# Substitutions in an antibody Fv against S100-B

The target was bovine protein S100-B: SELEKAVVALIDVFHQYSGREGDKHKLKKSELKELINNELSHFLEEIKEQEVVDKVMETLDSDGDGECDFQEFMAFVAMITTACHEFFEHE

The starting Fv, numbered sequentially along each chain, was: VH: EVQLVQSGAEVKKPGESLKISCKGSGYDFTKYIIGWVRQMPGKGLEWMGYIYPAYDAARYSEKFKVQVTISADKSISTAYLQWSSLKASDTAMYYCARASFLPLPGITNIVWGQGTLVTVSS VL: DIVMTQTPLSLSVTPGQPASISCRSSQSLLKYKLFASLHWYLQKPGQSPQLLIYEISNRASGVPDRFSGSGSGTDFTLKISRVEAEDVGVYYCMQHTPVSLTFGQGTKVEIK

All structures and effects on binding were predicted computationally, not measured.

## Heavy-chain Y52->H

Heavy-chain Y52, in CDR-H2, hydrogen-bonded to the backbone of target H42 and lay against target F87. In the model, histidine here appeared to improve binding, and this candidate became the incumbent. The hydrogen bond survived, while heavy-chain H52 and Y55 both settled against target H42. A smaller ring that still donated the bond may have fitted more comfortably.

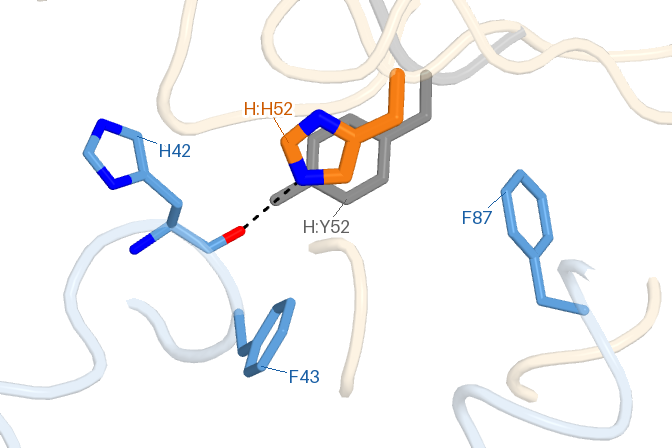
Heavy-chain Y52->H, with the old side chain gray, the new one orange, and target H42, F43 and F87 blue. Each close-up shows one of several predicted models, with close polar atoms joined by dashes; some don't hold up in repeat predictions, and the text doesn't count them.

## Heavy-chain A58->T

Heavy-chain A58, in CDR-H2, only grazed target H90. The predicted complex bearing threonine was about as tight as that of the incumbent, which was retained. Threonine merely brushed target F87 and H90, suggesting a position too peripheral to contribute much directly.

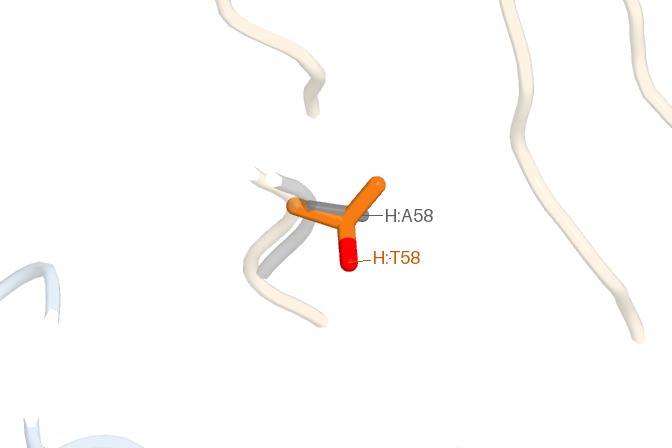
Heavy-chain A58->T, with no target residue near enough to draw.

## Heavy-chain A58->T + light-chain L34->F + light-chain T97->D

Light-chain L34, in CDR-L1, rested on target T59, F76 and M79. Heavy-chain A58 grazed target H90, and light-chain T97 had no stable contact. The computed effect of the three substitutions was roughly neutral for binding, and none was kept. Phenylalanine covered the same largely nonpolar patch as leucine, and the other two stayed peripheral, which probably explained the small difference.

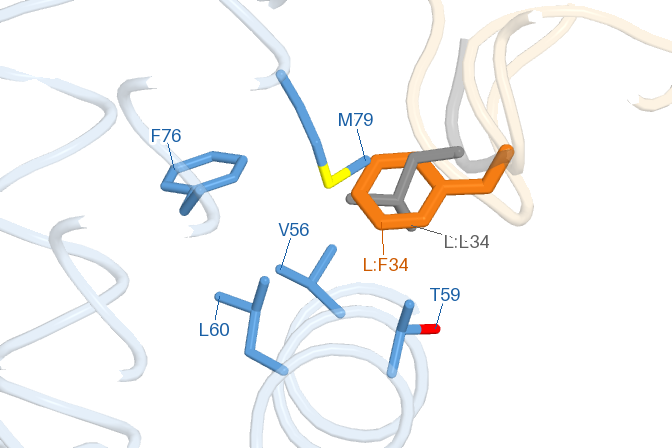
Light-chain L34->F among target V56, T59, L60, F76 and M79.

## Heavy-chain I33->L + light-chain L34->F + light-chain L101->V

Of the original residues, only light-chain L34 consistently touched the target, at the patch around target F76. With all three substitutions in place, predicted affinity was essentially unchanged, and the incumbent stood. Heavy-chain L33 reached target F87 from CDR-H1, and light-chain F34 added target L60. Lost packing around target H42 may have offset these gains.

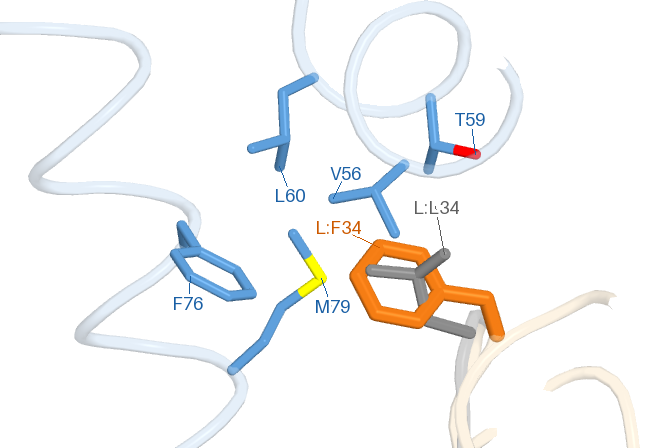
Light-chain L34->F facing target V56, T59, L60, F76 and M79.

## Heavy-chain Y32->K + heavy-chain S100->N + light-chain A36->S

Heavy-chain Y32 (CDR-H1) leaned on target E45, which also accepted a hydrogen bond from heavy-chain S100 (CDR-H3); light-chain A36 had no stable contact. Modelled with the target, this candidate seemed a weaker binder and was discarded. Lysine formed a salt bridge to target E45 and asparagine kept the hydrogen bond. These perhaps failed to compensate for lost packing at target H42 and a lost bond from heavy-chain R59 to the target E86 backbone.

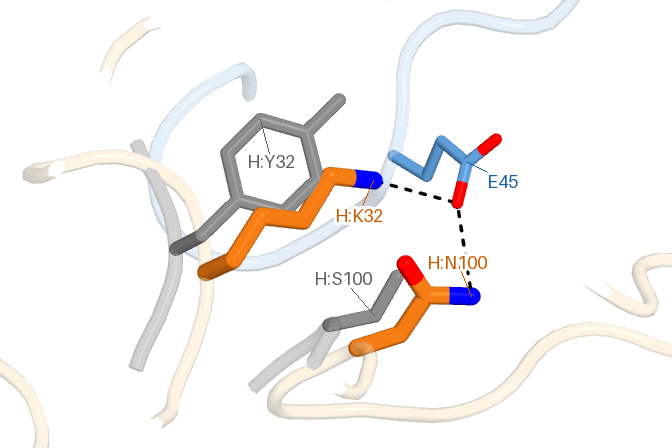
Heavy-chain Y32->K + heavy-chain S100->N beside target E45.

## Heavy-chain K31->T + heavy-chain Y55->I + light-chain Y32->N

Heavy-chain K31 (CDR-H1) touched target S41, heavy-chain Y55 (CDR-H2) spanned target H42, F43 and F88, and light-chain Y32 (CDR-L1) skimmed target E86. Together, the substitutions appeared to impair predicted binding and were dropped. Isoleucine retained only target F43, and the other new residues made glancing contacts. Smaller side chains plausibly left the target's aromatic surface less well covered, although no single substitution could be blamed.

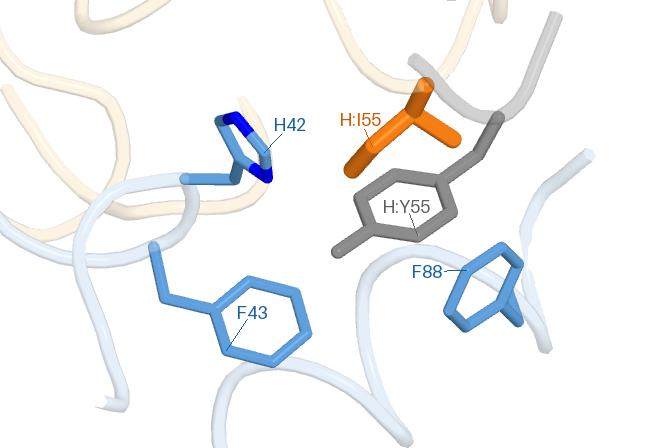
Heavy-chain Y55->I near target H42, F43 and F88.

## Heavy-chain K31->W + light-chain P98->Q + light-chain V99->H

Heavy-chain K31 met target S41, while light-chain P98 and V99, in CDR-L3, met target A83 and E86 respectively. The complex bearing these substitutions was predicted to be looser, so the incumbent remained. Tryptophan hydrogen-bonded to target H42, glutamine did so to target E86, and histidine lay against target H90. However, heavy-chain H52 lost its hold on target H42, suggesting that tryptophan competed with an existing interaction.

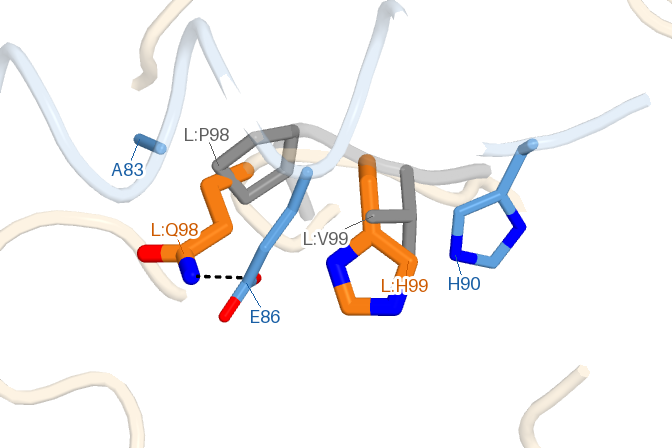
Light-chain P98->Q + light-chain V99->H near target A83, E86 and H90.

## Heavy-chain I33->L + heavy-chain A58->T + light-chain L34->F

Heavy-chain I33 lacked a stable contact, heavy-chain A58 brushed target H90, and light-chain L34 covered target T59, F76 and M79. The computed effect of this combination was slightly favorable for binding, and it became the incumbent. Leucine again reached target F87, phenylalanine held the same patch, and threonine made no lasting contact. Light-chain K31 and Y32 also engaged target E86, through a salt bridge and packing. These additions may have outweighed lost packing at target H42, but each substitution had already appeared in a neutral candidate, so the gain belonged to the set.

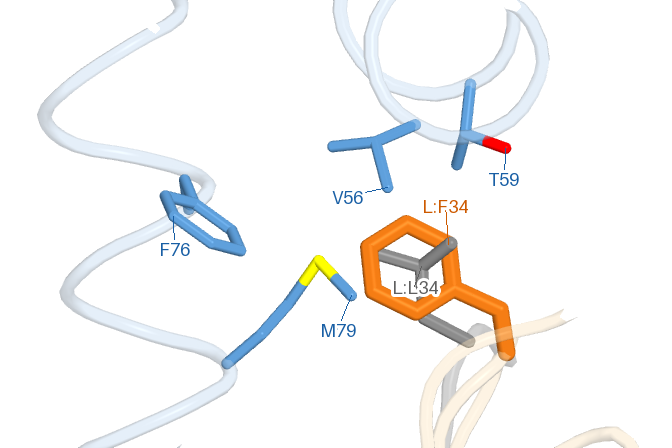
Light-chain L34->F beside target V56, T59, F76 and M79.

## Light-chain L30->T

Light-chain L30, in CDR-L1, had no consistent partner on the target. Once threonine was in the sequence, expected affinity was about the same, and the incumbent was kept. Threonine also stayed clear of the target, and contacts gained and lost elsewhere presumably balanced.

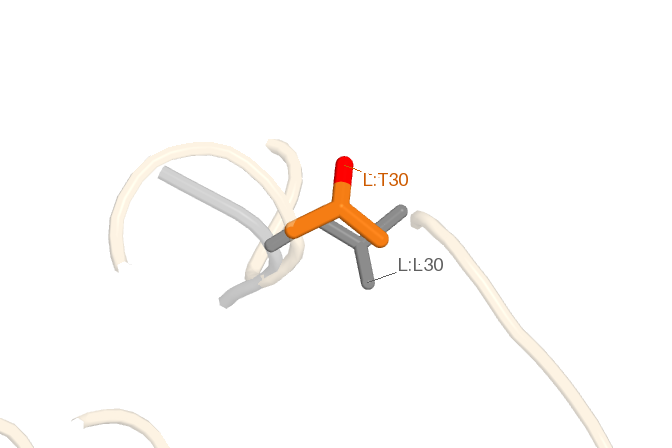
Light-chain L30->T, with no target residue within drawing range.

## Light-chain A36->S + light-chain H96->R

Neither light-chain A36 (CDR-L1) nor light-chain H96 (CDR-L3) steadily touched the target. The modelled candidate seemed a slightly stronger binder, and both substitutions were carried forward. The new residues made no stable contact either, although heavy-chain A57 regained target F87 and heavy-chain L102 reached target A83. An indirect shift of the loops was possible, but direct contacts offered no explanation.

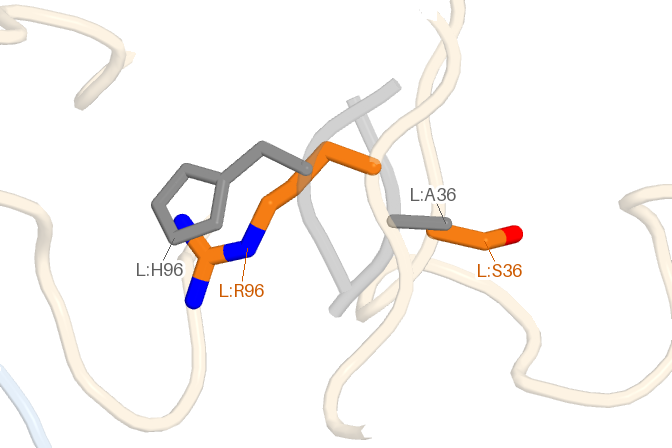
Light-chain A36->S + light-chain H96->R, with no target residue close enough to show.

## Heavy-chain Y32->K + heavy-chain I107->L + light-chain F34->L

Heavy-chain Y32 lay against and hydrogen-bonded to target E45, heavy-chain I107 (CDR-H3) touched target E45 and V52, and light-chain F34 covered target T59, F76 and M79. The substitutions appeared to have little effect on predicted binding and were not adopted. Lysine formed a salt bridge to target E45, heavy-chain L107 kept both partners, and light-chain L34 lost only target M79. The exchanges were probably close to equivalent.

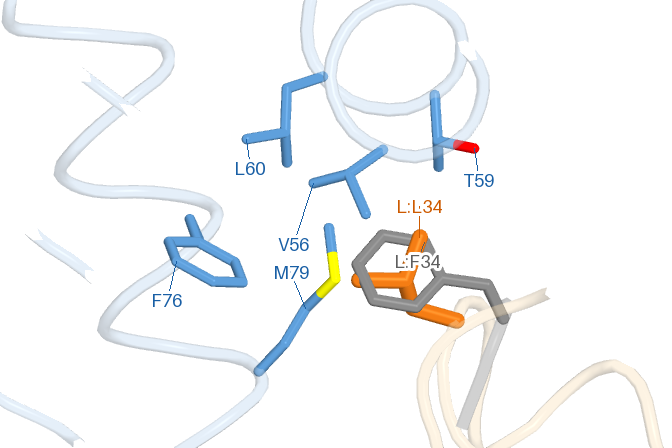
Light-chain F34->L among target V56, T59, L60, F76 and M79.

## Heavy-chain Y32->R + heavy-chain F101->L + light-chain F35->L

Heavy-chain Y32 engaged target E45, and heavy-chain F101 (CDR-H3) sat among target F43, C84 and F87. Light-chain F35 (CDR-L1) spanned target L44, M79, I80 and A83. The resulting complex was predicted to be looser than the incumbent's, and the candidate was rejected. Arginine bonded to target E45 and the S41 backbone, but heavy-chain L101 lost target C84 and light-chain L35 kept only target M79. The leucines likely underfilled a hydrophobic surface suited to broad rings.

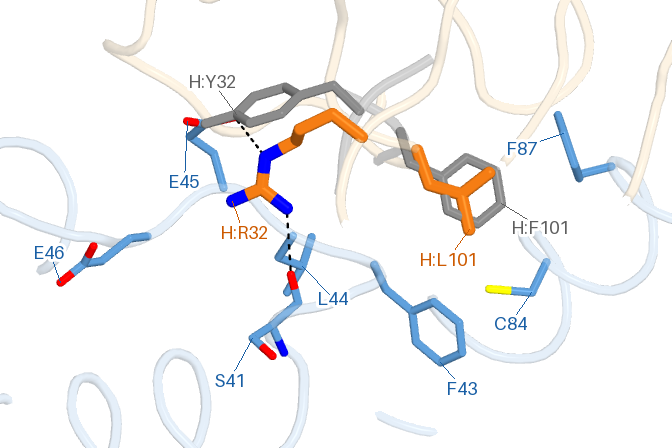
Heavy-chain F101->L + heavy-chain Y32->R, with target residues including S41, F43, E45, C84 and F87.

## Heavy-chain Y32->K + heavy-chain H52->L + light-chain F34->L

Heavy-chain H52 bonded to the target H42 backbone and touched target F87; heavy-chain Y32 held target E45, and light-chain F34 the patch around target F76. The computed effect was slightly unfavorable for binding, leaving the incumbent in place. Lysine made no salt bridge, light-chain L34 kept the patch, and heavy-chain L52 retained only target F87. Because the other two substitutions had appeared together in a neutral candidate, the hydrogen bond that leucine could not supply was a plausible cause.

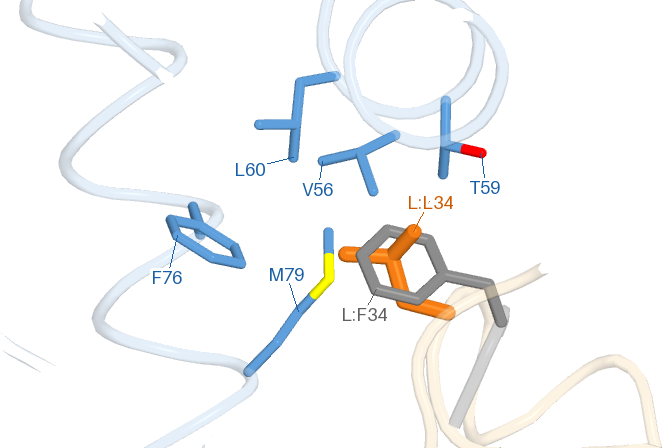
Light-chain F34->L facing target V56, T59, L60, F76 and M79.

## Heavy-chain L33->V + heavy-chain H52->L + heavy-chain I107->D

Heavy-chain L33 and H52 both touched target F87, the histidine also bonding to target H42, while heavy-chain I107 met target E45 and V52. Once these were replaced, predicted affinity was lower, and the candidate was set aside. Valine scarcely reached target F87, leucine again lacked the hydrogen bond, and aspartate placed a negative charge beside target E45. Heavy-chain S100 and L102 also lost hydrogen bonds to target E45 and F43. Charge repulsion probably compounded the loss of packing.

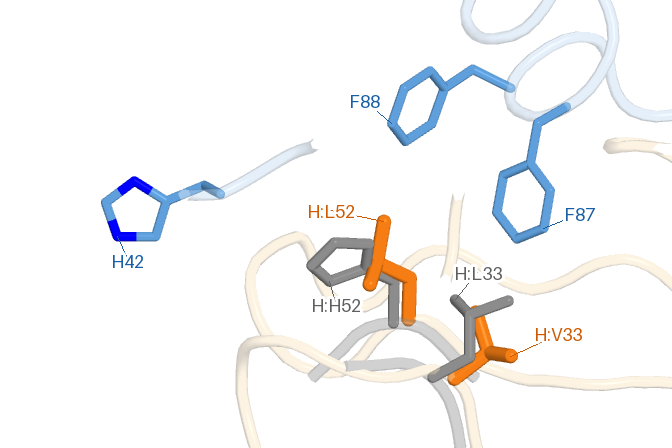
Heavy-chain H52->L + heavy-chain L33->V near target H42, F87 and F88.

## Heavy-chain A99->S + heavy-chain T108->K + light-chain L30->T

Heavy-chain A99 and T108, in CDR-H3, had no persistent target contact, nor did light-chain L30. Modelled in complex, this candidate seemed a slightly stronger binder and became the incumbent. None of the new residues steadily touched the target, and heavy-chain Y32 lost its hydrogen bond to target E45, so contacts did not explain the gain. Longer-range attraction between the lysine and target E49 and E51 remained a conjecture.

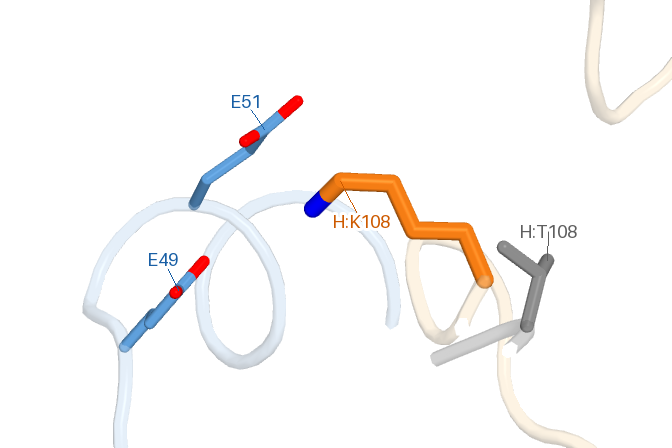
Heavy-chain T108->K with target E49 and E51.

## The resulting design and the target's preferences

The best design carried heavy-chain I33->L + Y52->H + A58->T + A99->S + T108->K and light-chain L30->T + L34->F + A36->S + H96->R. Its predicted binding was far better than that of the starting Fv, with moderate confidence in the modelled interface.

Its sequence was: VH: EVQLVQSGAEVKKPGESLKISCKGSGYDFTKYLIGWVRQMPGKGLEWMGYIHPAYDATRYSEKFKVQVTISADKSISTAYLQWSSLKASDTAMYYCARSSFLPLPGIKNIVWGQGTLVTVSS VL: DIVMTQTPLSLSVTPGQPASISCRSSQSLTKYKFFSSLHWYLQKPGQSPQLLIYEISNRASGVPDRFSGSGSGTDFTLKISRVEAEDVGVYYCMQRTPVSLTFGQGTKVEIK

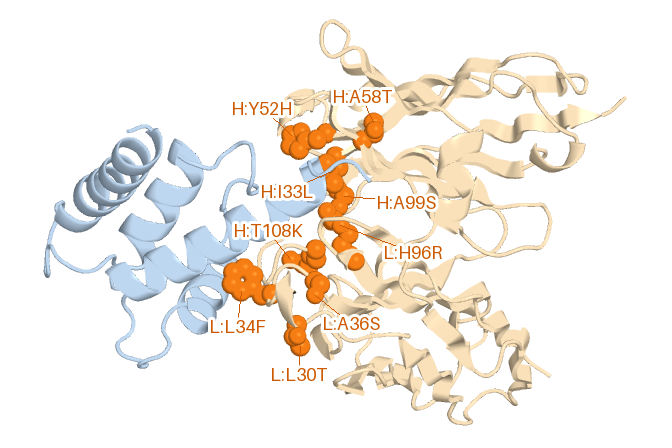
The final complex, with the target pale blue, the binder pale orange and the substituted side chains as orange spheres.

The predictions favored broad hydrophobic coverage. Aromatic heavy-chain Y50, Y55 and F101, assisted by heavy-chain L33, covered the cluster of target F43, F87 and F88. Light-chain F35 and aliphatic heavy-chain L102 and L104 gathered around target L44. Light-chain position 34 tolerated leucine or phenylalanine, and heavy-chain position 107 isoleucine or leucine.

Around this core, they favored a compact hydrogen-bond donor at heavy-chain position 52, where histidine gave the only gain traceable to one substitution. Polar partners met the target's acidic residues: heavy-chain Y32 and S100 at target E45, and light-chain K31 and Y32 at target E86.

The predictions argued against shrinking the aromatic residues at heavy-chain 55 and 101 or light-chain 35, disrupting the bond to the target H42 backbone, and placing an acid beside target E45, although each warning came from combined substitutions. Added salt bridges were not sufficient, since no candidate with lysine or arginine at heavy-chain position 32 improved predicted binding.